The target was a putative methyltransferase from Sandaracinus amylolyticus, possibly just one domain of it. Its binding site combined helical surface with neighboring loops, and the binder was an antibody Fv with a heavy chain (HC) and a light chain (LC).

Target sequence: MAKPRARDPEETPPFERVQALVKRIPRGRVATYGQLSRMIDGRLTPVGVGWAIRAASDAIPWQRVVGAKGRISTEREHPGLQREMLESEGVRFDDEGRVDLERHGWEPSVR

Starting design: VH: QVKLVQSGAEVKKPGASVKVSCKASGYTFTDYLMAWVRQAPGQGLEWIGEIEPKYGVTNYAQKFQGRATMTADTSTSTVYMELSSLRSEDTAVYYCARVSRALAYFDVWGQGTTVTVSS VL: DIQMTQSPSSLSASVGDRVTITCQASQDDDTVFNWYQQKPGKAPKLLIYYTSKLHSGVPSRFSGSGSGTDYTFTISSLQPEDIATYYCQQVSIYSATFGGGTKVEIK

Co-folded model of the target and the binder:
Amino acid sequence: MAKPRARDPEETPPFERVQALVKRIPRGRVATYGQLSRMIDGRLTPVGVGWAIRAASDAIPWQRVVGAKGRISTEREHPGLQREMLESEGVRFDDEGRVDLERHGWEPSVR
Amino acid sequence: QVKLVQSGAEVKKPGASVKVSCKASGYTFTDYLMAWVRQAPGQGLEWIGEIEPKYGVTNYAQKFQGRATMTADTSTSTVYMELSSLRSEDTAVYYCARVSRALAYFDVWGQGTTVTVSS
Amino acid sequence: DIQMTQSPSSLSASVGDRVTITCQASQDDDTVFNWYQQKPGKAPKLLIYYTSKLHSGVPSRFSGSGSGTDYTFTISSLQPEDIATYYCQQVSIYSATFGGGTKVEIK
């Protein structure tokens, strides 16, 4: 996987690019932090993608972003919120609380 | 010069709270996260949590959830960490550290603040 | 939160020796791996980030490698000024965990 590259002042800020991608995830589908990192050519690590999403959580469908292997966050202030939101969208979880990525993974058009 | 300057040493009794400050200079404060890490005498480094200072978004280690509270004041470029219900095992040096938003490394550290909890 | 095992807890080597320190993490994806040096009475200093990238001003005798759950830090030729404690760190989306540290001494 490509390493993160230095910021170029003429490029769209990588946080904004991630946030725009998250808005494109359809209801009932999910993307991983690693997938989003790859879609912006590694401008942010998956950790950096997570911070970009948290920075705009009021304005984007943040619930549709999950960890590798379908792992969802354990929100300590709002336990189970992400799961409840995804279940209302028809997303299925296994016995370990992970999203079935084969069924629900987002497959955007290739560019 | 990028600098992180922390508040002075504190001596507290069990059950009290302590609030440590970390003032940043030499860079755009809201472009980075700030972490807090502590080190008990003779022990290793222990991550307490991080704050994104523009929006006040925080993330705490499970051990400190409910006891640690981090806040940021962008007008003074200062981050605060408050630890409540202190016990003797909270005796440590507390560091703030600047965190790259993109790369997740801790590149600049404060000088440390010694907090001593004793009866 | 991530569990981290750093080995060894201490070691003693001669000037010029190759020194190897390892870390094993409980999580193998969505993470970043870094290495820090700490001398007594001082704050830690970043040496290596993103598994293998040298931070500015760090001598080339320091290196890092690894993937998945297994990561290695190497000093190719130990120098007297390298006496310190070394820490690995794994950063995930939800946490940043340090290894237990490796104290490096000169024989």
């Amino acid at each position: 996987m490509a390493k993160p590259r230095a910021r170029d002042p003429e490029e769209t800020p990588p946080f904004e690019r991630v946030q725009a991608l998250v808005k494109r995830i359809p209801r009932g589908r999910v993307a991983t932090y690693g997938q989003l990192s790859r879609m912006i050519d590694g401008r942010l690590t998956p950790v950096g993608v997570g911070w970009a999403i948290r920075a705009a959580s009021d304005a984007i469908p943040w619930q549709r972003v999950v960890g590798a292997k379908g792992r969802i966050s354990t929100e300590r202030e709002h336990p189970g919120l992400q799961r409840e939101m995804l279940e209302s969208e028809g997303v299925r979880f296994d016995d370990e609380g992970r999203v079935d990525l084969e069924r629900h993974g987002w497959e955007p058009s290739v560019r | 010069q990028v600098k992180l300057v922390q508040s002075g040493a504190e001596v507290k009794k069990p059950g009290a709270s302590v609030k440590v400050s970390c003032k940043a200079s030499g860079y755009t404060f809201t472009d980075y996260l700030m972490a807090w890490v502590r080190q008990a005498p003779g022990q290793g480094l222990e991550w307490i949590g991080e704050i994104e200072p523009k929006y006040g978004v925080t993330n705490y280690a499970q051990k400190f959830q409910g006891r640690a509270t981090m806040t940021a004041d962008t007008s003074t470029s200062t981050v605060y960490m408050e630890l409540s219900s202190l016990r003797s095992e909270d005796t440590a040096v507390y560091y703030c550290a600047r965190v790259s938003r993109a790369l997740a490394y801790f590149d600049v550290w404060g000088q440390g603040t010694t907090v001593t909890v004793s009866s | 939160d991530i569990q981290m095992t750093q080995s060894p807890s201490s070691l003693s080597a001669s000037v010029g020796d190759r020194v190897t320190i390892t870390c094993q993490a409980s999580q193998d994806d969505d993470t970043v791996f870094n290495w820090y040096q700490q001398k007594p009475g001082k704050a830690p200093k970043l040496l290596i980030y993103y598994t293998s990238k040298l931070h500015s001003g760090v001598p080339s005798r320091f290196s890092g490698s690894g993937s998945g759950t297994d990561y290695t830090f190497t000093i190719s030729s130990l120098q007297p000024e390298d006496i310190a404690t070394y820490y690995c760190q794994q950063v995930s989306i939800y946490s940043a965990t340090f290894g237990g540290g490796t104290k490096v001494e000169i024989k």

The site's helices supplied F15, Y33, P46, V47, G48, G50, W51, R54 and A55, while its loops supplied G42 to T45, G67, A68, R71, S73, T74, R76 and E77. Numbering runs sequentially along each chain, not by an antibody scheme. Binder residues carry HC or LC, and all others belong to the target. All structures and binding outcomes here were computational estimates, and none was measured.

## Mutant 1: LC D29->S and LC S52->N

In the starting design, LC D29 of CDR-L1 rested against A68, while LC S52 of CDR-L2 made no lasting contact. The pair of swaps was predicted to be advantageous and became the current lead. LC S29 hydrogen-bonded to R71, and LC N52 stayed off the target. A small hydroxyl may have suited this crowded acidic loop better than another carboxylate, though this mutant could not separate the swaps.

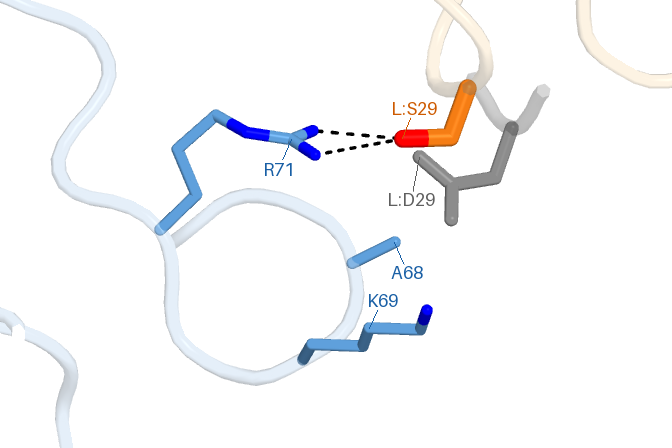
LC D29->S is shown near A68, K69 and R71, with the old side chain gray, the new one orange and target residues blue. Each close-up shows one of several predicted models, with close polar atoms joined by dashes; the discussion ignores those that don't recur across predictions.

## Mutant 2: HC R101->F

HC R101, in CDR-H3, lay against F15. With phenylalanine there, predicted binding was essentially unchanged, and the current lead stayed. The ring kept F15 and reached W51, while HC V57 lost W51. Arginine's charge therefore seemed dispensable, and the extra aromatic contact brought no net benefit.

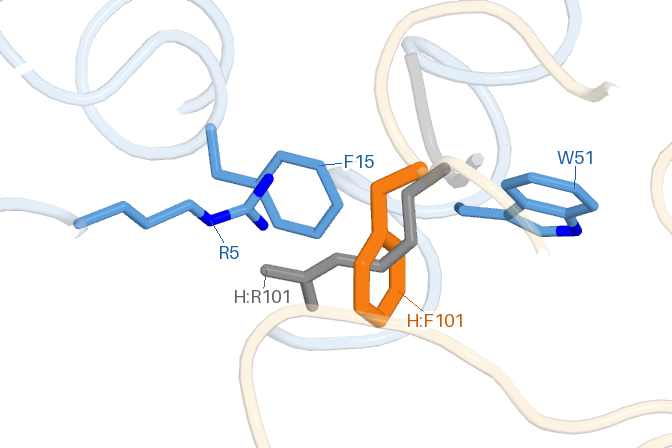
HC R101->F is shown with R5, F15 and W51.

## Mutant 3: HC A102->W and LC D28->Y

HC A102 in CDR-H3 hydrogen-bonded to T45 through its backbone, and LC D28 in CDR-L1 formed a salt bridge with R71. Together the swaps were expected to reduce affinity sharply and were dropped. HC W102 kept the backbone bonds and reached R7, P14 and L44. LC Y28 touched A68 and made a backbone hydrogen bond to R71, but could not form the salt bridge. Either the lost charge pair or tryptophan's bulk could have been responsible.

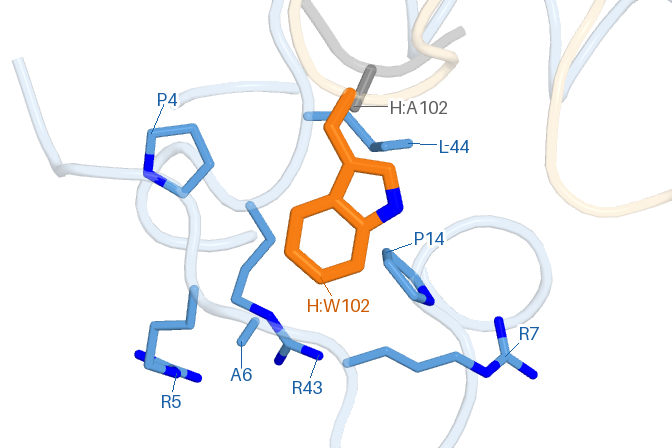
HC A102->W is shown with nearby residues including R7, P14, R43 and L44.

## Mutant 4: LC V32->T

LC V32, in CDR-L1, sat against T45 and V47. The threonine mutant was predicted to bind more weakly and was set aside. Threonine hydrogen-bonded to T45 but lost V47. The two side chains are similar in shape, so the likely lesson was that a hydroxyl could not repay the loss of a methyl beside a hydrophobic residue.

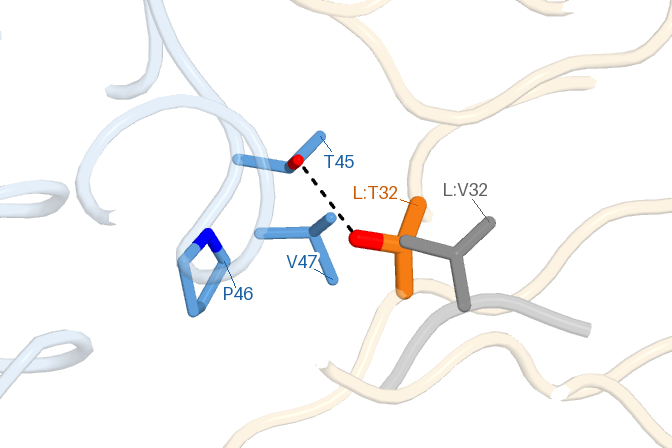
LC V32->T is shown with T45, P46 and V47.

## Mutant 5: LC I93->F

LC I93, in CDR-L3, touched Y33 and G50. Phenylalanine was expected to enhance affinity, and this mutant became the current lead. The binder repositioned, with the ring lying against G50, W51 and R54. Glycine leaves a helix surface exposed, and a broad, flat ring plausibly covered that patch better than isoleucine.

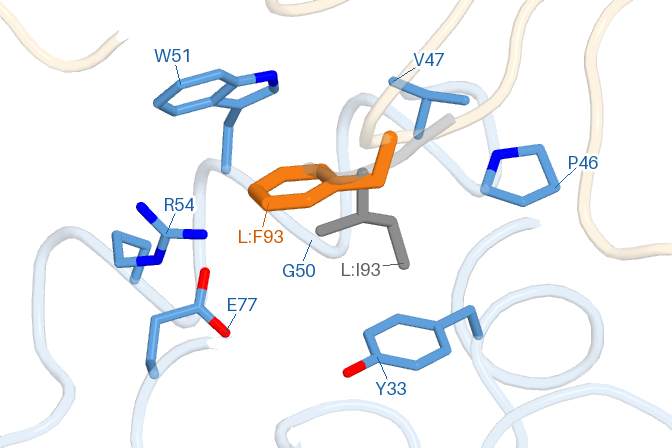
LC I93->F is shown with residues including Y33, G50, W51 and R54.

## Mutant 6: HC D31->Y and LC F93->E

HC D31 in CDR-H1 sat near the like-charged E11, and LC F93 covered G50, W51 and R54. The combination was predicted to be damaging and was not kept. HC Y31 touched D8, E10 and E11, while LC E93 formed a salt bridge with R54 but gave up G50 and W51. Lost ring contact may have outweighed the apparently better electrostatics, although neither swap was tested alone.

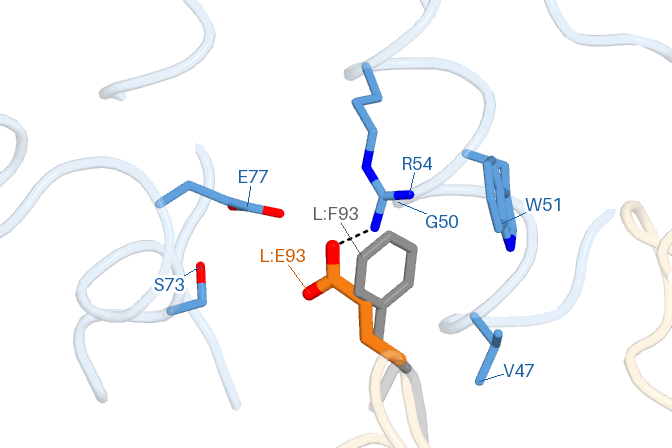
LC F93->E is shown with residues including V47, G50, W51 and R54.

## Mutant 7: HC A104->G

HC A104, in CDR-H3, touched V47. Predicted binding was reduced with glycine, so alanine stayed. The contact vanished and the binder shifted. Even a lone methyl appeared useful against V47, and glycine may also have loosened the loop.

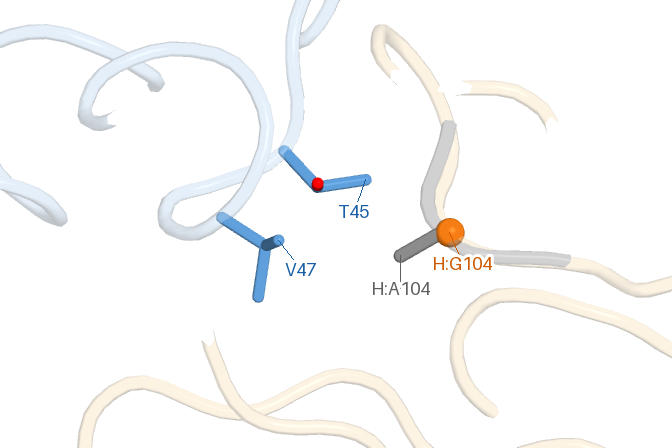
HC A104->G is shown with T45 and V47.

## Mutant 8: LC F93->S

This swap replaced only the CDR-L3 ring lying over G50, W51 and R54. It was expected to hurt binding, and the current lead stood. Serine merely grazed V47 and R54, and the binder moved. LC D28 gained a salt bridge with K69, apparently too little to offset the uncovered helix surface.

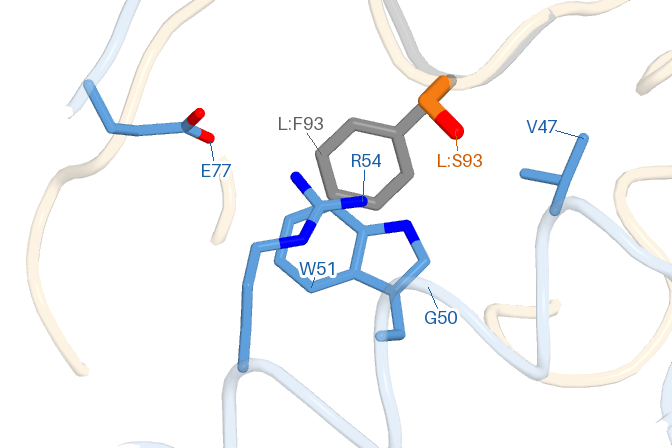
LC F93->S is shown with residues including V47, G50, W51 and R54.

## Mutant 9: HC D31->W and HC Y32->H

In CDR-H1, HC D31 lay near the negative E11 and HC Y32 leaned on E10. The double swap was predicted to be severely damaging and was discarded. HC W31 met R7, HC H32 had no persistent partner, and the binder settled differently, with HC A104 and LC V32 both leaving V47. Disturbing that central hydrophobic contact may explain the cost, but neither swap could be singled out.

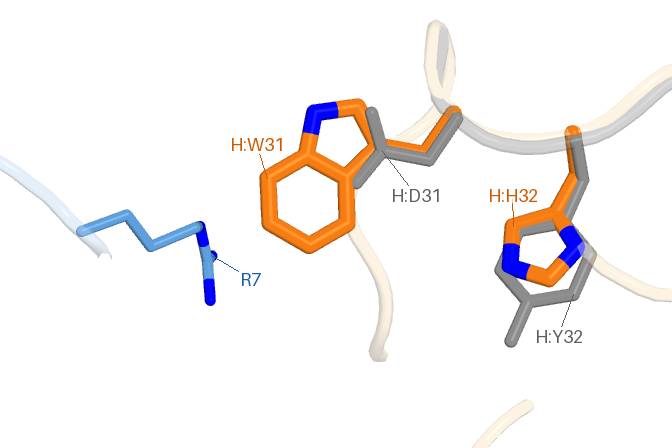
HC D31->W and HC Y32->H are shown with R7, the old binder superimposed on the new pose.

## Mutant 10: HC T58->P

HC T58, in CDR-H2, did not engage the target. Proline was predicted to be tolerated, with no clear gain, and was not adopted. It also made no lasting contact, though the binder's placement changed. This position seemed to matter little to the interface.

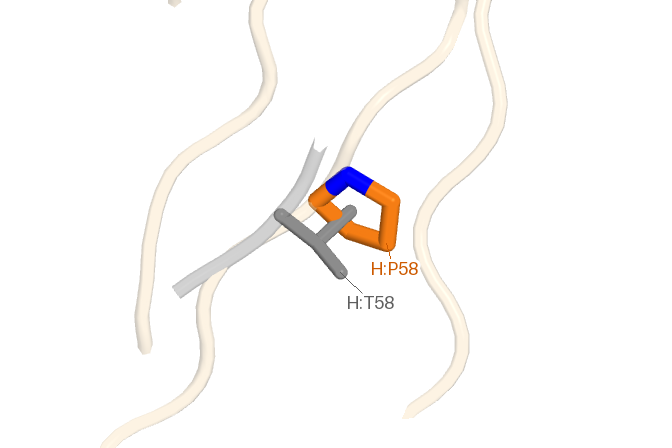
HC T58->P is shown with no target residue close enough to draw.

## Mutant 11: HC L103->N

HC L103, in CDR-H3, only brushed R43 and T45. The asparagine mutant was predicted to bind far more weakly, so leucine remained. Asparagine skimmed T45, the binder shifted, and LC Y94 lost a hydrogen bond to E77. Such light direct contacts did not explain so large an effect. Leucine may have supported the loop between HC A102 and HC A104.

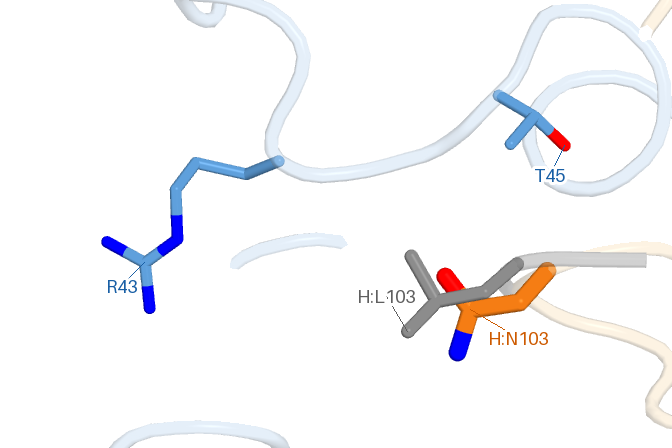
HC L103->N is shown with R43 and T45.

## Mutant 12: HC L33->I

HC L33, in CDR-H1, pressed against W51. Isoleucine was expected to help binding, and the mutant became the current lead. It still touched W51, but the binder adjusted around it. HC E52 traded W51 for a salt bridge with R54, while HC Y55 reached A55 and HC V57 reached R54. Moving the side chain's branch point probably let CDR-H2 sit better along the helix.

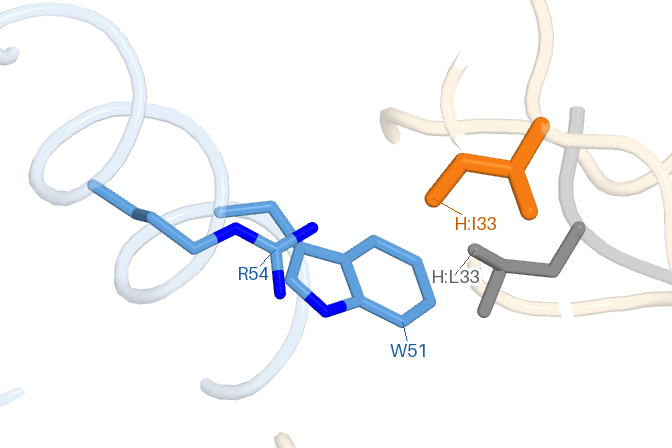
HC L33->I is shown with W51 and R54.

## Mutant 13: HC R101->F and LC F93->I

HC R101 touched F15, while LC F93 now met Y33, V47 and G50 and made a backbone hydrogen bond to W51. Predicted binding was reduced by the pair, and neither was kept. HC F101 added W51, whereas LC I93 lost V47 despite a new backbone bond to R54. The R54 salt bridge passed from HC E52 to HC E50. Given mutants 2 and 5, losing the LC ring was the likelier cause.

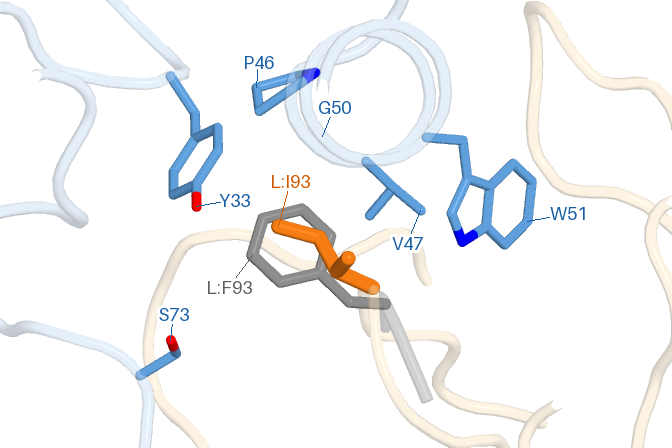
LC F93->I is shown with residues including Y33, V47, G50 and W51.

## Mutant 14: LC T31->S

LC T31, in CDR-L1, made only glancing contact with V47. Serine was expected to reduce affinity and was not retained. It grazed V47 too, but the HC E52 salt bridge with R54 and the LC S29 hydrogen bond to R71 disappeared. Threonine's methyl may have steadied the loop, since its direct contact explained little.

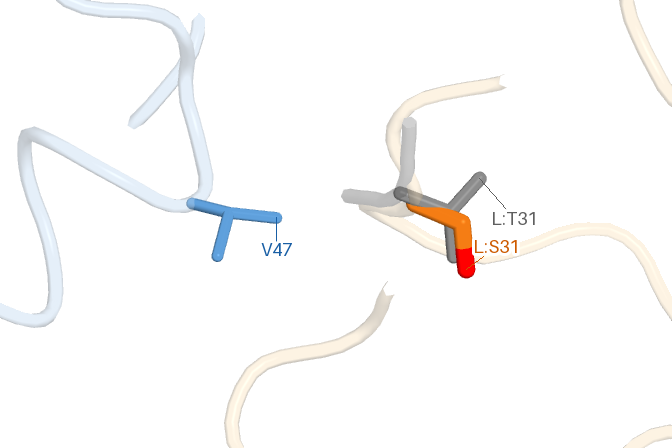
LC T31->S is shown with V47.

## Mutant 15: HC I33->L and LC T31->S

HC I33 lay against W51, and LC T31 lightly touched V47. This mutant was predicted to bind more weakly, leaving the current lead in place. HC L33 kept W51, but LC S31 lost touch with the target, and CDR-H2 surrendered the R54 and A55 contacts gained in mutant 12. That reversal fitted the idea that branching at HC position 33 set the alignment, although the serine could also have contributed.

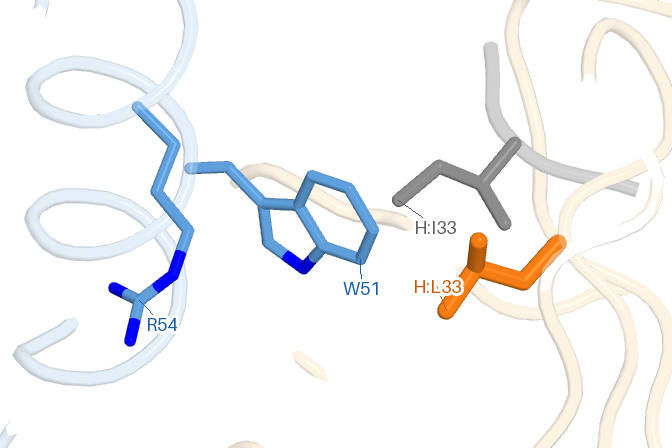
HC I33->L is shown with W51 and R54.

## Mutant 16: LC S29->D

LC S29, in CDR-L1, hydrogen-bonded to R71. Restoring aspartate was predicted to be damaging, so serine stayed. Aspartate only skirted P46 and A68, the binder shifted, and HC E52 lost its salt bridge with R54. This isolated swap supported a role for serine in mutant 1, perhaps because LC D28 and LC D30 already supplied enough negative charge near R71.

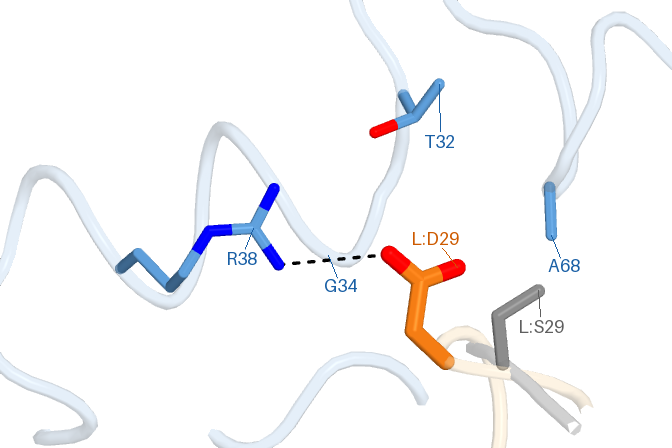
LC S29->D is shown with T32, G34, R38 and A68, the old binder superimposed on the new pose.

## What the target wants from a binder

The best design was mutant 12, carrying LC D29->S, LC S52->N, LC I93->F and HC L33->I. It was predicted to bind much more tightly than the start, with a confidently modelled interface.

Final design: VH: QVKLVQSGAEVKKPGASVKVSCKASGYTFTDYIMAWVRQAPGQGLEWIGEIEPKYGVTNYAQKFQGRATMTADTSTSTVYMELSSLRSEDTAVYYCARVSRALAYFDVWGQGTTVTVSS VL: DIQMTQSPSSLSASVGDRVTITCQASQDSDTVFNWYQQKPGKAPKLLIYYTNKLHSGVPSRFSGSGSGTDYTFTISSLQPEDIATYYCQQVSFYSATFGGGTKVEIK

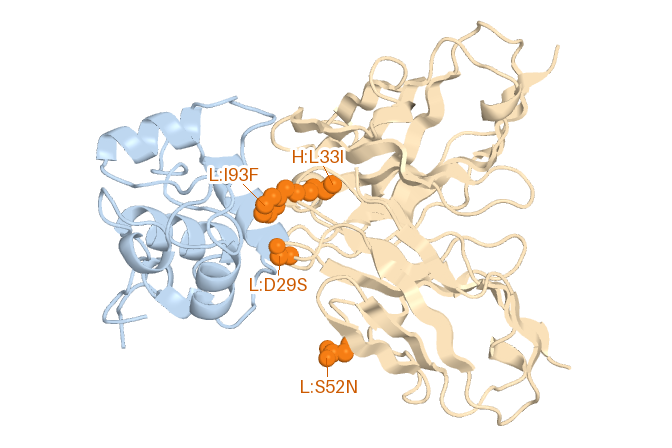
The final complex is shown with the target pale blue, the binder pale orange and side chains that differ from the start as orange spheres.

The predictions favored nonpolar cover over V47, G50 and W51: an aromatic ring at LC 93, isoleucine over leucine at HC 33, valine at LC 32 and alanine's methyl at HC 104. Around this core, HC A102 held T45 through its backbone, HC E52 paired with R54, and LC D28, LC S29 and LC D30 engaged R71, with neutral serine preferred between the aspartates. F15 accepted either arginine or phenylalanine at HC 101.

The predictions disfavored shrinking the core side chains or making them polar, even when a hydrogen bond or salt bridge appeared in exchange. They also favored keeping HC L103 and LC T31 despite their scant contacts. Bulky aromatics at HC 31, HC 102 and LC 28 occurred only in double mutants with weaker predicted binding, so they warranted caution, though their individual effects remained unknown.